# Nanobody replacements against an anti-sigma factor antagonist

The target is the anti-sigma factor antagonist from Desulfomonile tiedjei.

Target sequence: MDSKEESELMEVERMDGVTIVHADERLDASMAPKLKSLIKELAQEQGVKLVLNLQKTRLIDSSGCGELVAALKTVFKNHGDMKIANPTPQANALFQLTRLHRILDIHESLESAVKSFQ

Starting nanobody, numbered sequentially along the chain: QVQLQESGGGLVQAGGSLRLSCTTSGLTDGIRRLSWFRQAPGEEREFVGAILWELDATDYADSVKGRFTISRDNAKNTFYLQMNSLKTEDTAVYYCAASLRSRSRTAERNDYWGQGTQVTVSS

This is the structural model for those sequences.
């Protein structure tokens, strides 16, 4: 009996007027729709200041990269912004190879990302 | 040092048009986002519109959609707010703001604001 029920996957917390989403270990085709749904929900509040924490994220593929751009667009169209924190070295290398570092605002620490909104 | 200066404000009749400019200095290839805000006396600052530079994507507040357009001059890092079909409720001080790409892990401020330009729409 394999359960297909989703667990509560991504922890969300608030800090100094910033909404922090702690991404799970994977950001790939299986997880991109879940992130998309969460971002749409959070972006309903106009002007949201969002940080996506990738500290736990070990796997990112092209679907995940696509969702990061789509998430930024969703937040932007609701007059907000989204920033990235704590990518692994592999994720950073992928962002540079794909030139997503020119589009995403990427921070080495959660603290830096949160303070950049202040 | 990054500096923003708005210009082009003034007095205009309802139904008229006005173009605001945001002139930047100290900015290079690092612009990520430009926004326009406005503030009427006694009110909180209100979002007007924004552009994500690298994606060339624009967004506008519902109150100005279809009447206002953000554009840029690639040669000068100069940004414009073209305001058409102006109404008396558009009267406000208009501010531009720029967000640069992060260049370090430090929590240095990446958002810069101009000093504002007055737009007054008379009936």
């Amino acid at each position: 009996m394999d359960s297909k029920e989703e667990s509560e996957l991504m922890e969300v917390e608030r800090m100094d007027g910033v909404t922090i989403v702690h991404a799970d270990e994977r950001l790939d085709a299986s997880m991109a729709p879940k992130l998309k749904s969460l971002i749409k929900e959070l972006a309903q509040e106009q002007g949201v200041k969002l940080v996506l924490n990738l500290q736990k994220t070990r796997l990112i593929d092209s679907s995940g990269c696509g969702e990061l751009v789509a998430a930024l667009k969703t937040v932007f169209k609701n007059h907000g912004d989204m920033k990235i924190a704590n990518p692994t070295p592999q994720a950073n290398a992928l962002f540079q190879l794909t030139r997503l570092h020119r589009i995403l605002d990427i921070h080495e620490s959660l603290e830096s990302a949160v303070k950049s909104f202040q | 040092q990054v500096q923003l200066q708005e210009s082009g404000g003034g007095l205009v009749q309802a139904g008229g048009s006005l173009r605001l400019s945001c002139t930047t200095s100290g900015l290079t290839d690092g612009i990520r986002r430009l926004s326009w805000f406005r503030q009427a006396p006694g009110e909180e600052r209100e979002f007007v519109g924004a552009i994500l530079w690298e994606l060339d994507a624009t967004d506008y507040a519902d109150s100005v959609k279809g009447r206002f357009t953000i554009s840029r001059d690639n040669a000068k890092n100069t940004f414009y707010l073209q305001m058409n079909s102006l109404k008396t409720e558009d009267t406000a001080v208009y501010y531009c703001a720029a967000s640069l790409r992060s260049r370090s892990r430090t929590a240095e401020r990446n958002d810069y604001w101009g000093q504002g330009t007055q737009v007054t729409v008379s009936s």

All structures and binding effects described here are inferred by computation, and none has been measured.

## The CDR2 and CDR3 contacts

Design 1, Ala57Thr + Asp59Asn, is predicted to help binding. In CDR2, Ala57 only grazes target Phe76, whereas the larger threonine rests against both Phe76 and Lys77. Asn59 keeps the aspartate's contact with those residues, lies against target His79, and hydrogen-bonds to the Phe76 backbone instead of to His79. Its amide can donate a hydrogen bond, which a carboxylate cannot. Either replacement may be responsible, and both are carried forward in the incumbent, the best design so far.

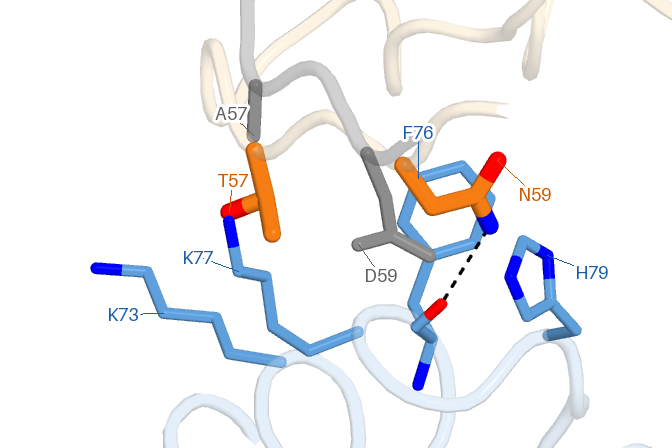
Ala57Thr + Asp59Asn beside target Phe76, Lys77 and His79, with old side chains gray, new ones orange and target residues blue. In every panel, a dashed line is a polar contact in that particular model; the text follows the consensus of the predictions, so the two can differ.

For design 2, Arg101Lys, the computed outcome is essentially no change in engagement of the target. The CDR3 arginine hydrogen-bonds to the backbone of target His101 and Arg102, but also lies against the like-charged Arg102 side chain. Lysine retains only the bond to the Arg102 backbone. Lost contact and eased repulsion may cancel, and the incumbent stays.

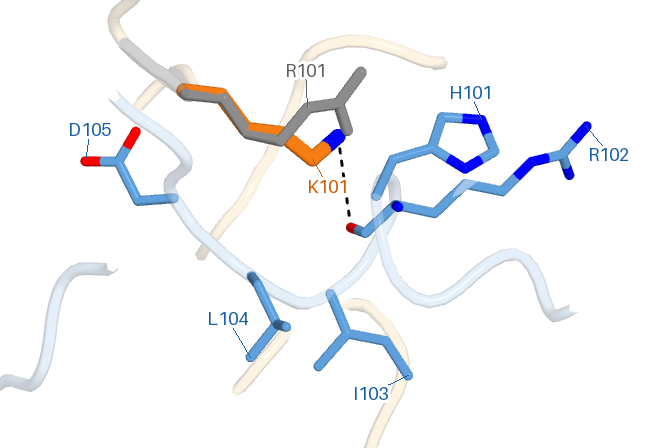
Arg101Lys near target His101, Arg102 and Asp105.

## Around target Phe76 and Ile103

In terms of predicted binding, design 3, Arg32Leu + Leu52Arg, is a step backward from the incumbent. In CDR1, Arg32 forms a salt bridge with target Asp81 and a hydrogen bond to the Met82 backbone. Leucine can form neither and simply touches target Ile103 and Asp105. In CDR2, Arg52 keeps the leucine's contacts with target Leu72 and Phe76, bridges to Asp81 and bonds to the Ile103 backbone. The relocated charge may be a poor substitute, perhaps because it now sits beside nonpolar side chains.

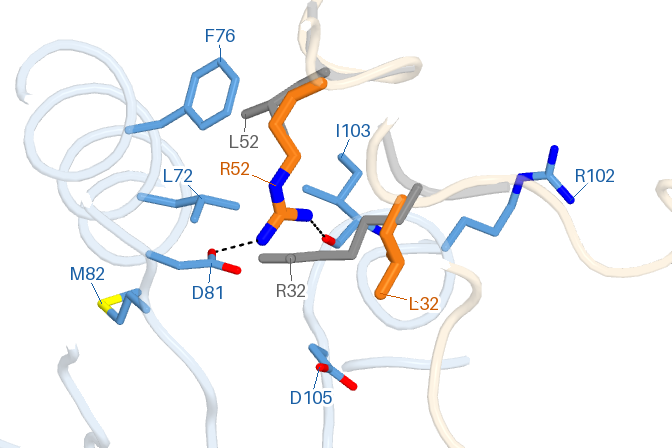
Arg32Leu + Leu52Arg among target Leu72, Phe76, Asp81, Met82 and Ile103.

Design 4, Thr57Lys + Thr106Ile, destabilizes the modelled complex. Lys57 keeps target Phe76 but trades Lys77 for Lys73, bringing a positive charge to an already positive helix face. In CDR3, Thr106 has no lasting contact, and isoleucine only brushes target Glu108. The binder shifts, and its Arg32 and Arg101 lose hydrogen bonds to the target backbone. Neither replacement is kept.

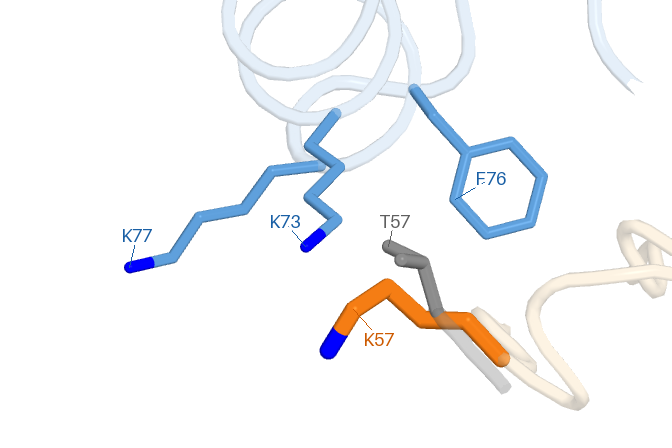
Thr57Lys beside target Lys73, Phe76 and Lys77.

For design 5, Leu55Tyr, the predicted strength of binding shrinks sharply. Leu55 in CDR2 nestles against target Val69, Lys73 and Ile103, while tyrosine finds no stable contact. Binder Arg32 also loses its bond to the target Met82 backbone. This largely nonpolar site appears to suit a branched aliphatic side chain better than a long, rigid ring.

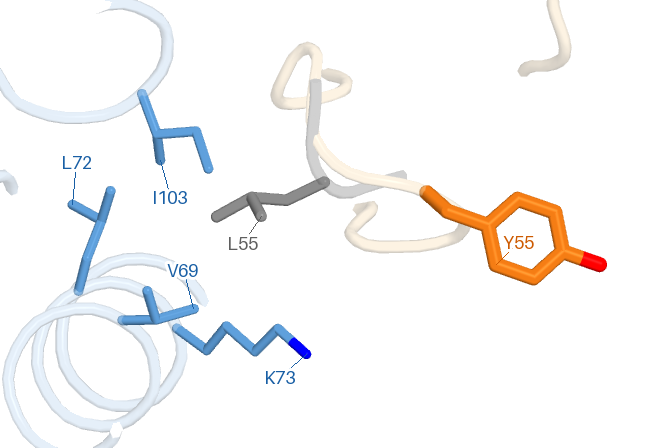
Leu55Tyr near target Val69, Leu72, Lys73 and Ile103.

Should the binder carry Ala50Tyr + Asn59Leu, as in design 6, its affinity is expected to fall steeply. The variant cannot be placed reliably on the target, so its contacts are unknown. Ala50 in CDR2 already touches target Phe76 and may leave no room for tyrosine, while leucine cannot reproduce the hydrogen bond from Asn59 to the Phe76 backbone.

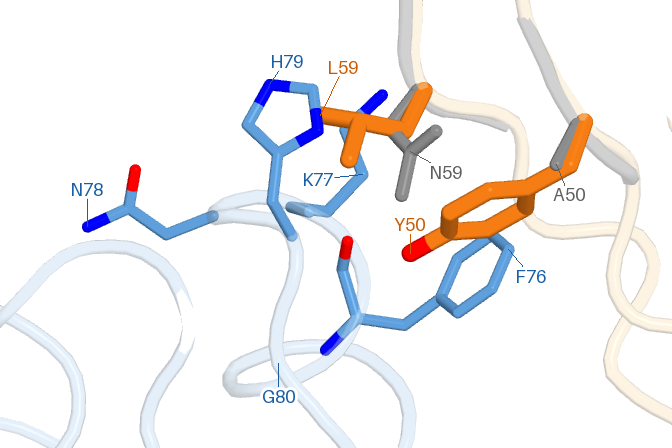
Ala50Tyr + Asn59Leu laid onto the incumbent's pose, near target Phe76, Lys77 and His79.

Design 7, Leu55Lys, is predicted to hurt binding severely. No dependable binding arrangement emerges. Lysine would bring a charge to nonpolar target Val69 and Ile103, next to the positive Lys73, which plausibly disrupts the fit that leucine provides.

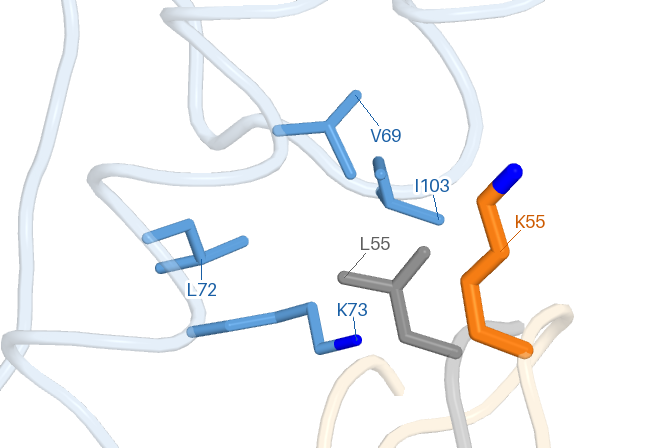
Leu55Lys with target Val69, Lys73 and Ile103.

## Around target Arg102

For design 8, Arg101Thr, the computed outcome is improved engagement of the target. Threonine gives up the arginine's backbone hydrogen bonds and only skims target His101, Arg102, Leu104 and Asp105. However, it removes a positive charge from beside Arg102, and neighboring binder Ser102 gains a bond to the target Ile106 backbone. Charge relief would fit the lack of gain with lysine, which is also positive. This design becomes the incumbent.

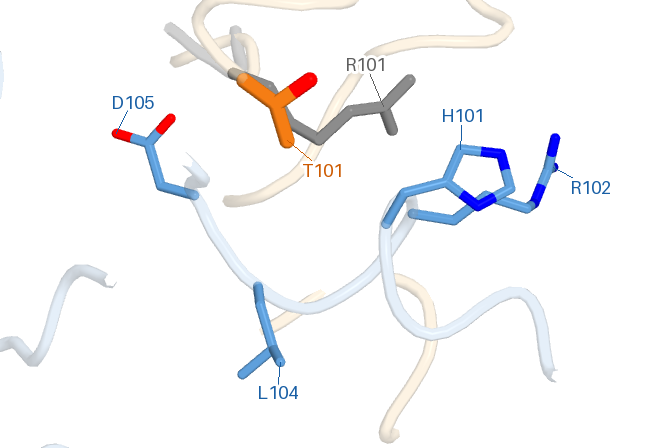
Arg101Thr beside target His101, Arg102, Leu104 and Asp105.

In terms of predicted binding, design 9, Asp29Lys + Glu54Trp, falls behind the incumbent. Asp29 in CDR1 and Glu54 in CDR2 each form a salt bridge with target Arg102. Lys29 makes no sustained contact, and Trp54 lies against Arg102 without the charge pairing or the glutamate's contact with target Ile103. Removing these acidic partners probably explains the loss, although their separate contributions are unresolved.

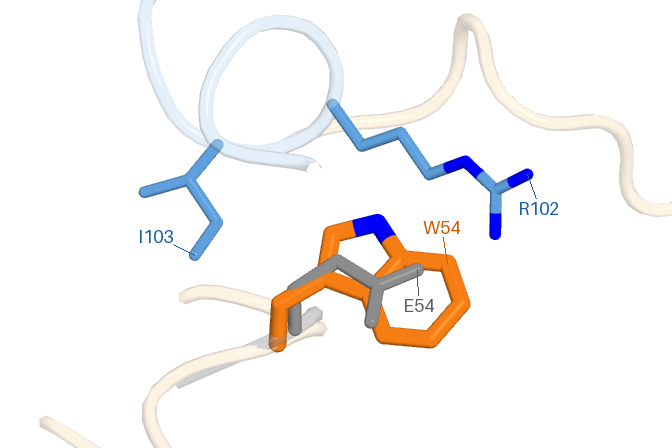
Glu54Trp next to target Arg102 and Ile103.

## The CDR1 arginines and the CDR2 loop

Design 10, Arg33Ile + Leu55Asn, strongly destabilizes the modelled complex. Ile33 in CDR1 still touches target Phe76 but lacks the arginine's salt bridge with Asp81. The polar Asn55 loses target Val69 and scarcely reaches Lys73 and Ile103, and the binder shifts position. Either replacement could be costly, though the result agrees with the earlier losses at position 55.

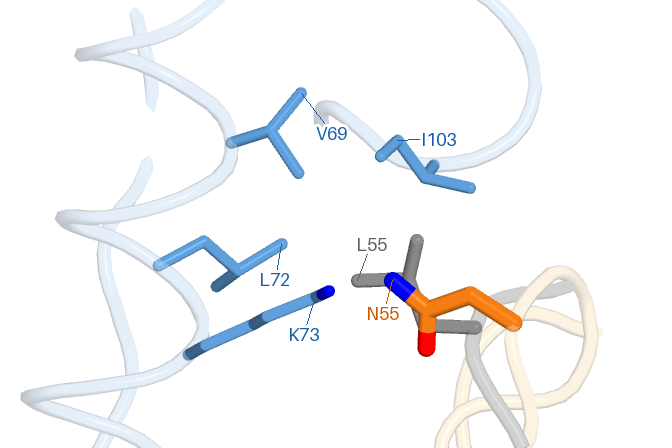
Leu55Asn near target Val69, Lys73 and Ile103.

For design 11, Arg32Ser + Leu52Phe, the predicted strength of binding drops greatly. Serine, with only a faint contact to target Arg102, abandons the arginine's salt bridge to Asp81 and its bonds to the Met82 and Ile103 backbone. Phe52 keeps target Leu72 and Phe76 and adds Ile103, but binder Leu55 slips off target Val69. As in design 3, positions 32 and 52 change together, so the loss cannot be assigned to either alone.

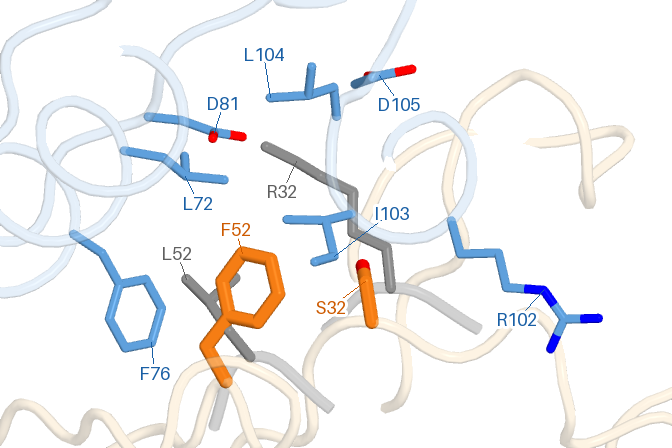
Arg32Ser + Leu52Phe among target Leu72, Phe76, Asp81, Arg102 and Ile103.

Should the binder carry Asp56Gly, as in design 12, its affinity is expected to hold roughly steady. Neither residue makes a persistent target contact from this CDR2 position, so the side chain appears to contribute little. The incumbent keeps Asp56.

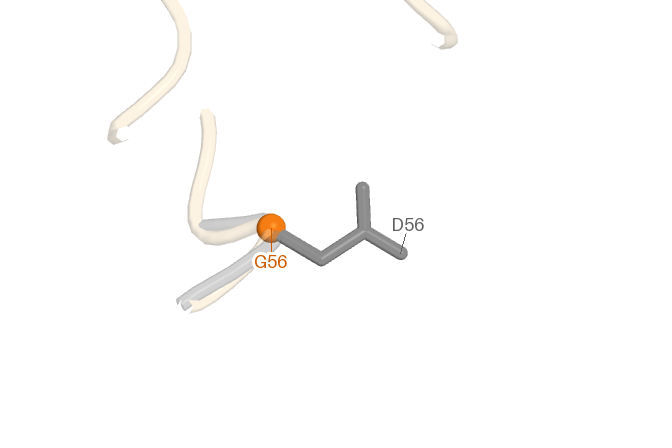
Asp56Gly, with no target residue close enough to be drawn.

## Between target Arg102 and the Phe76 helix

Design 13, Trp53Arg + Thr101Arg, is predicted to help binding. Trp53 in CDR2 has no regular target contact, and Arg53 merely approaches the like-charged target Arg102. The restored Arg101 again lies against Arg102 and bonds to its backbone. Binder Ser102 gains contact with target His107 but loses hydrogen bonds to Asp105 and Ile106. Because this design differs from design 1 only at position 53, the comparison points to Arg53, although the contacts do not explain its benefit. Both replacements enter the incumbent.

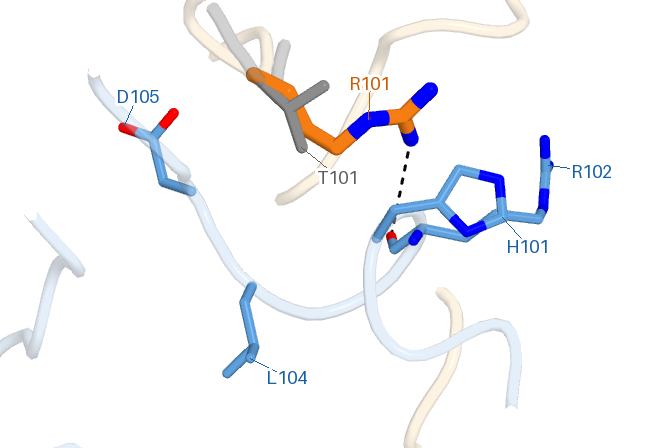
Thr101Arg beside target His101, Arg102, Leu104 and Asp105.

For design 14, Leu55Arg + Asn59Met, the computed outcome is a large loss of engagement. The model yields no trustworthy complex. Arginine would put a charge where leucine meets target Val69 and Ile103, as lysine does in design 7, and methionine lacks the amide that bonds to the target Phe76 backbone.

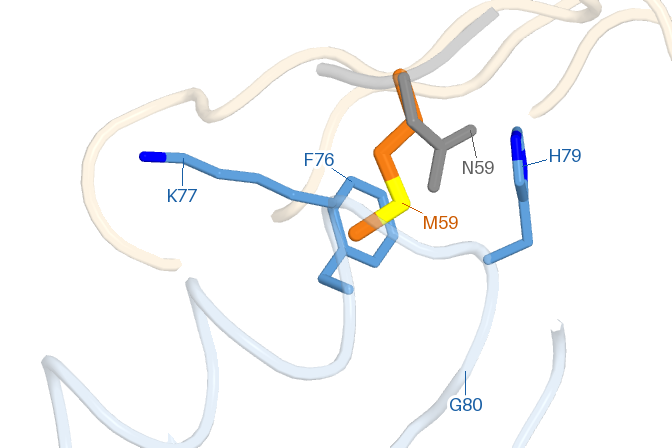
Asn59Met laid onto the incumbent's pose, near target Phe76, Lys77 and His79.

In terms of predicted binding, design 15, Arg53Tyr, is a long step backward from the incumbent. Tyrosine has no stable target contact, and binder Asp29 loses its salt bridge with target Arg102. Arg53 may influence how the nearby loops sit, but that bridge also forms with Trp53, so the cause remains uncertain.

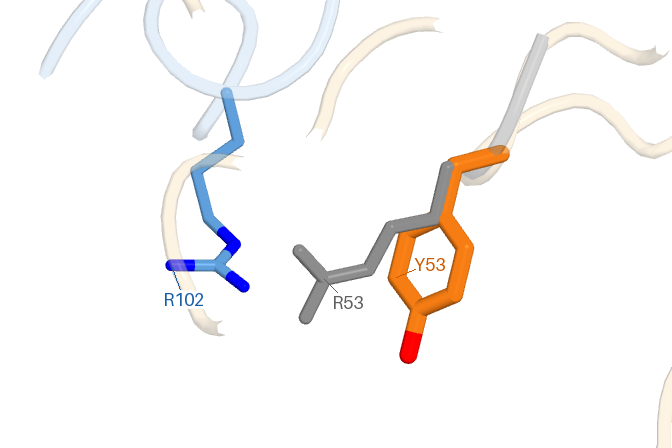
Arg53Tyr near target Arg102.

## The interface as a whole

The best design overall is design 13, which carries Trp53Arg + Ala57Thr + Asp59Asn relative to the start. Its interface is modelled with confidence, and it is predicted to bind far better than the starting nanobody.

Final sequence: QVQLQESGGGLVQAGGSLRLSCTTSGLTDGIRRLSWFRQAPGEEREFVGAILRELDTTNYADSVKGRFTISRDNAKNTFYLQMNSLKTEDTAVYYCAASLRSRSRTAERNDYWGQGTQVTVSS

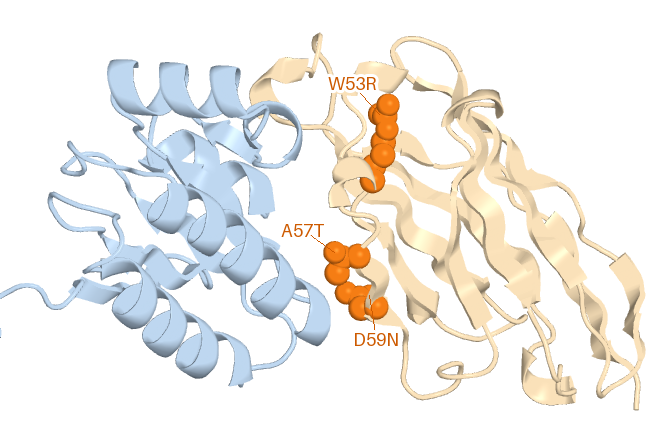
The final complex, with the target pale blue, the binder pale orange and side chains that differ from the start as orange spheres.

The predictions favor a binder that covers the target's nonpolar helical surface and pairs with the charges around it. The clearest preference is for leucine at binder position 55, against target Val69, Lys73 and Ile103. Around target Phe76, they favor a small Ala50, an aliphatic Leu52, and Thr57 with the hydrogen-bonding Asn59. Binder Arg32 and Arg33 pair with target Asp81, while binder Asp29 and Glu54 pair with target Arg102. Most of these preferences rest on paired replacements and are therefore less certain.

Arginine is favored over tryptophan or tyrosine at binder position 53, for reasons that remain unclear. Position 101 accepts arginine or lysine, and prefers threonine when Trp53 is present, while position 56 tolerates glycine. The changes to avoid, on these predictions, are aromatic, polar or charged residues at position 55 and, more tentatively, added bulk at 50, lysine at 57, nonpolar residues at 59 and removal of the salt bridges to target Asp81 and Arg102.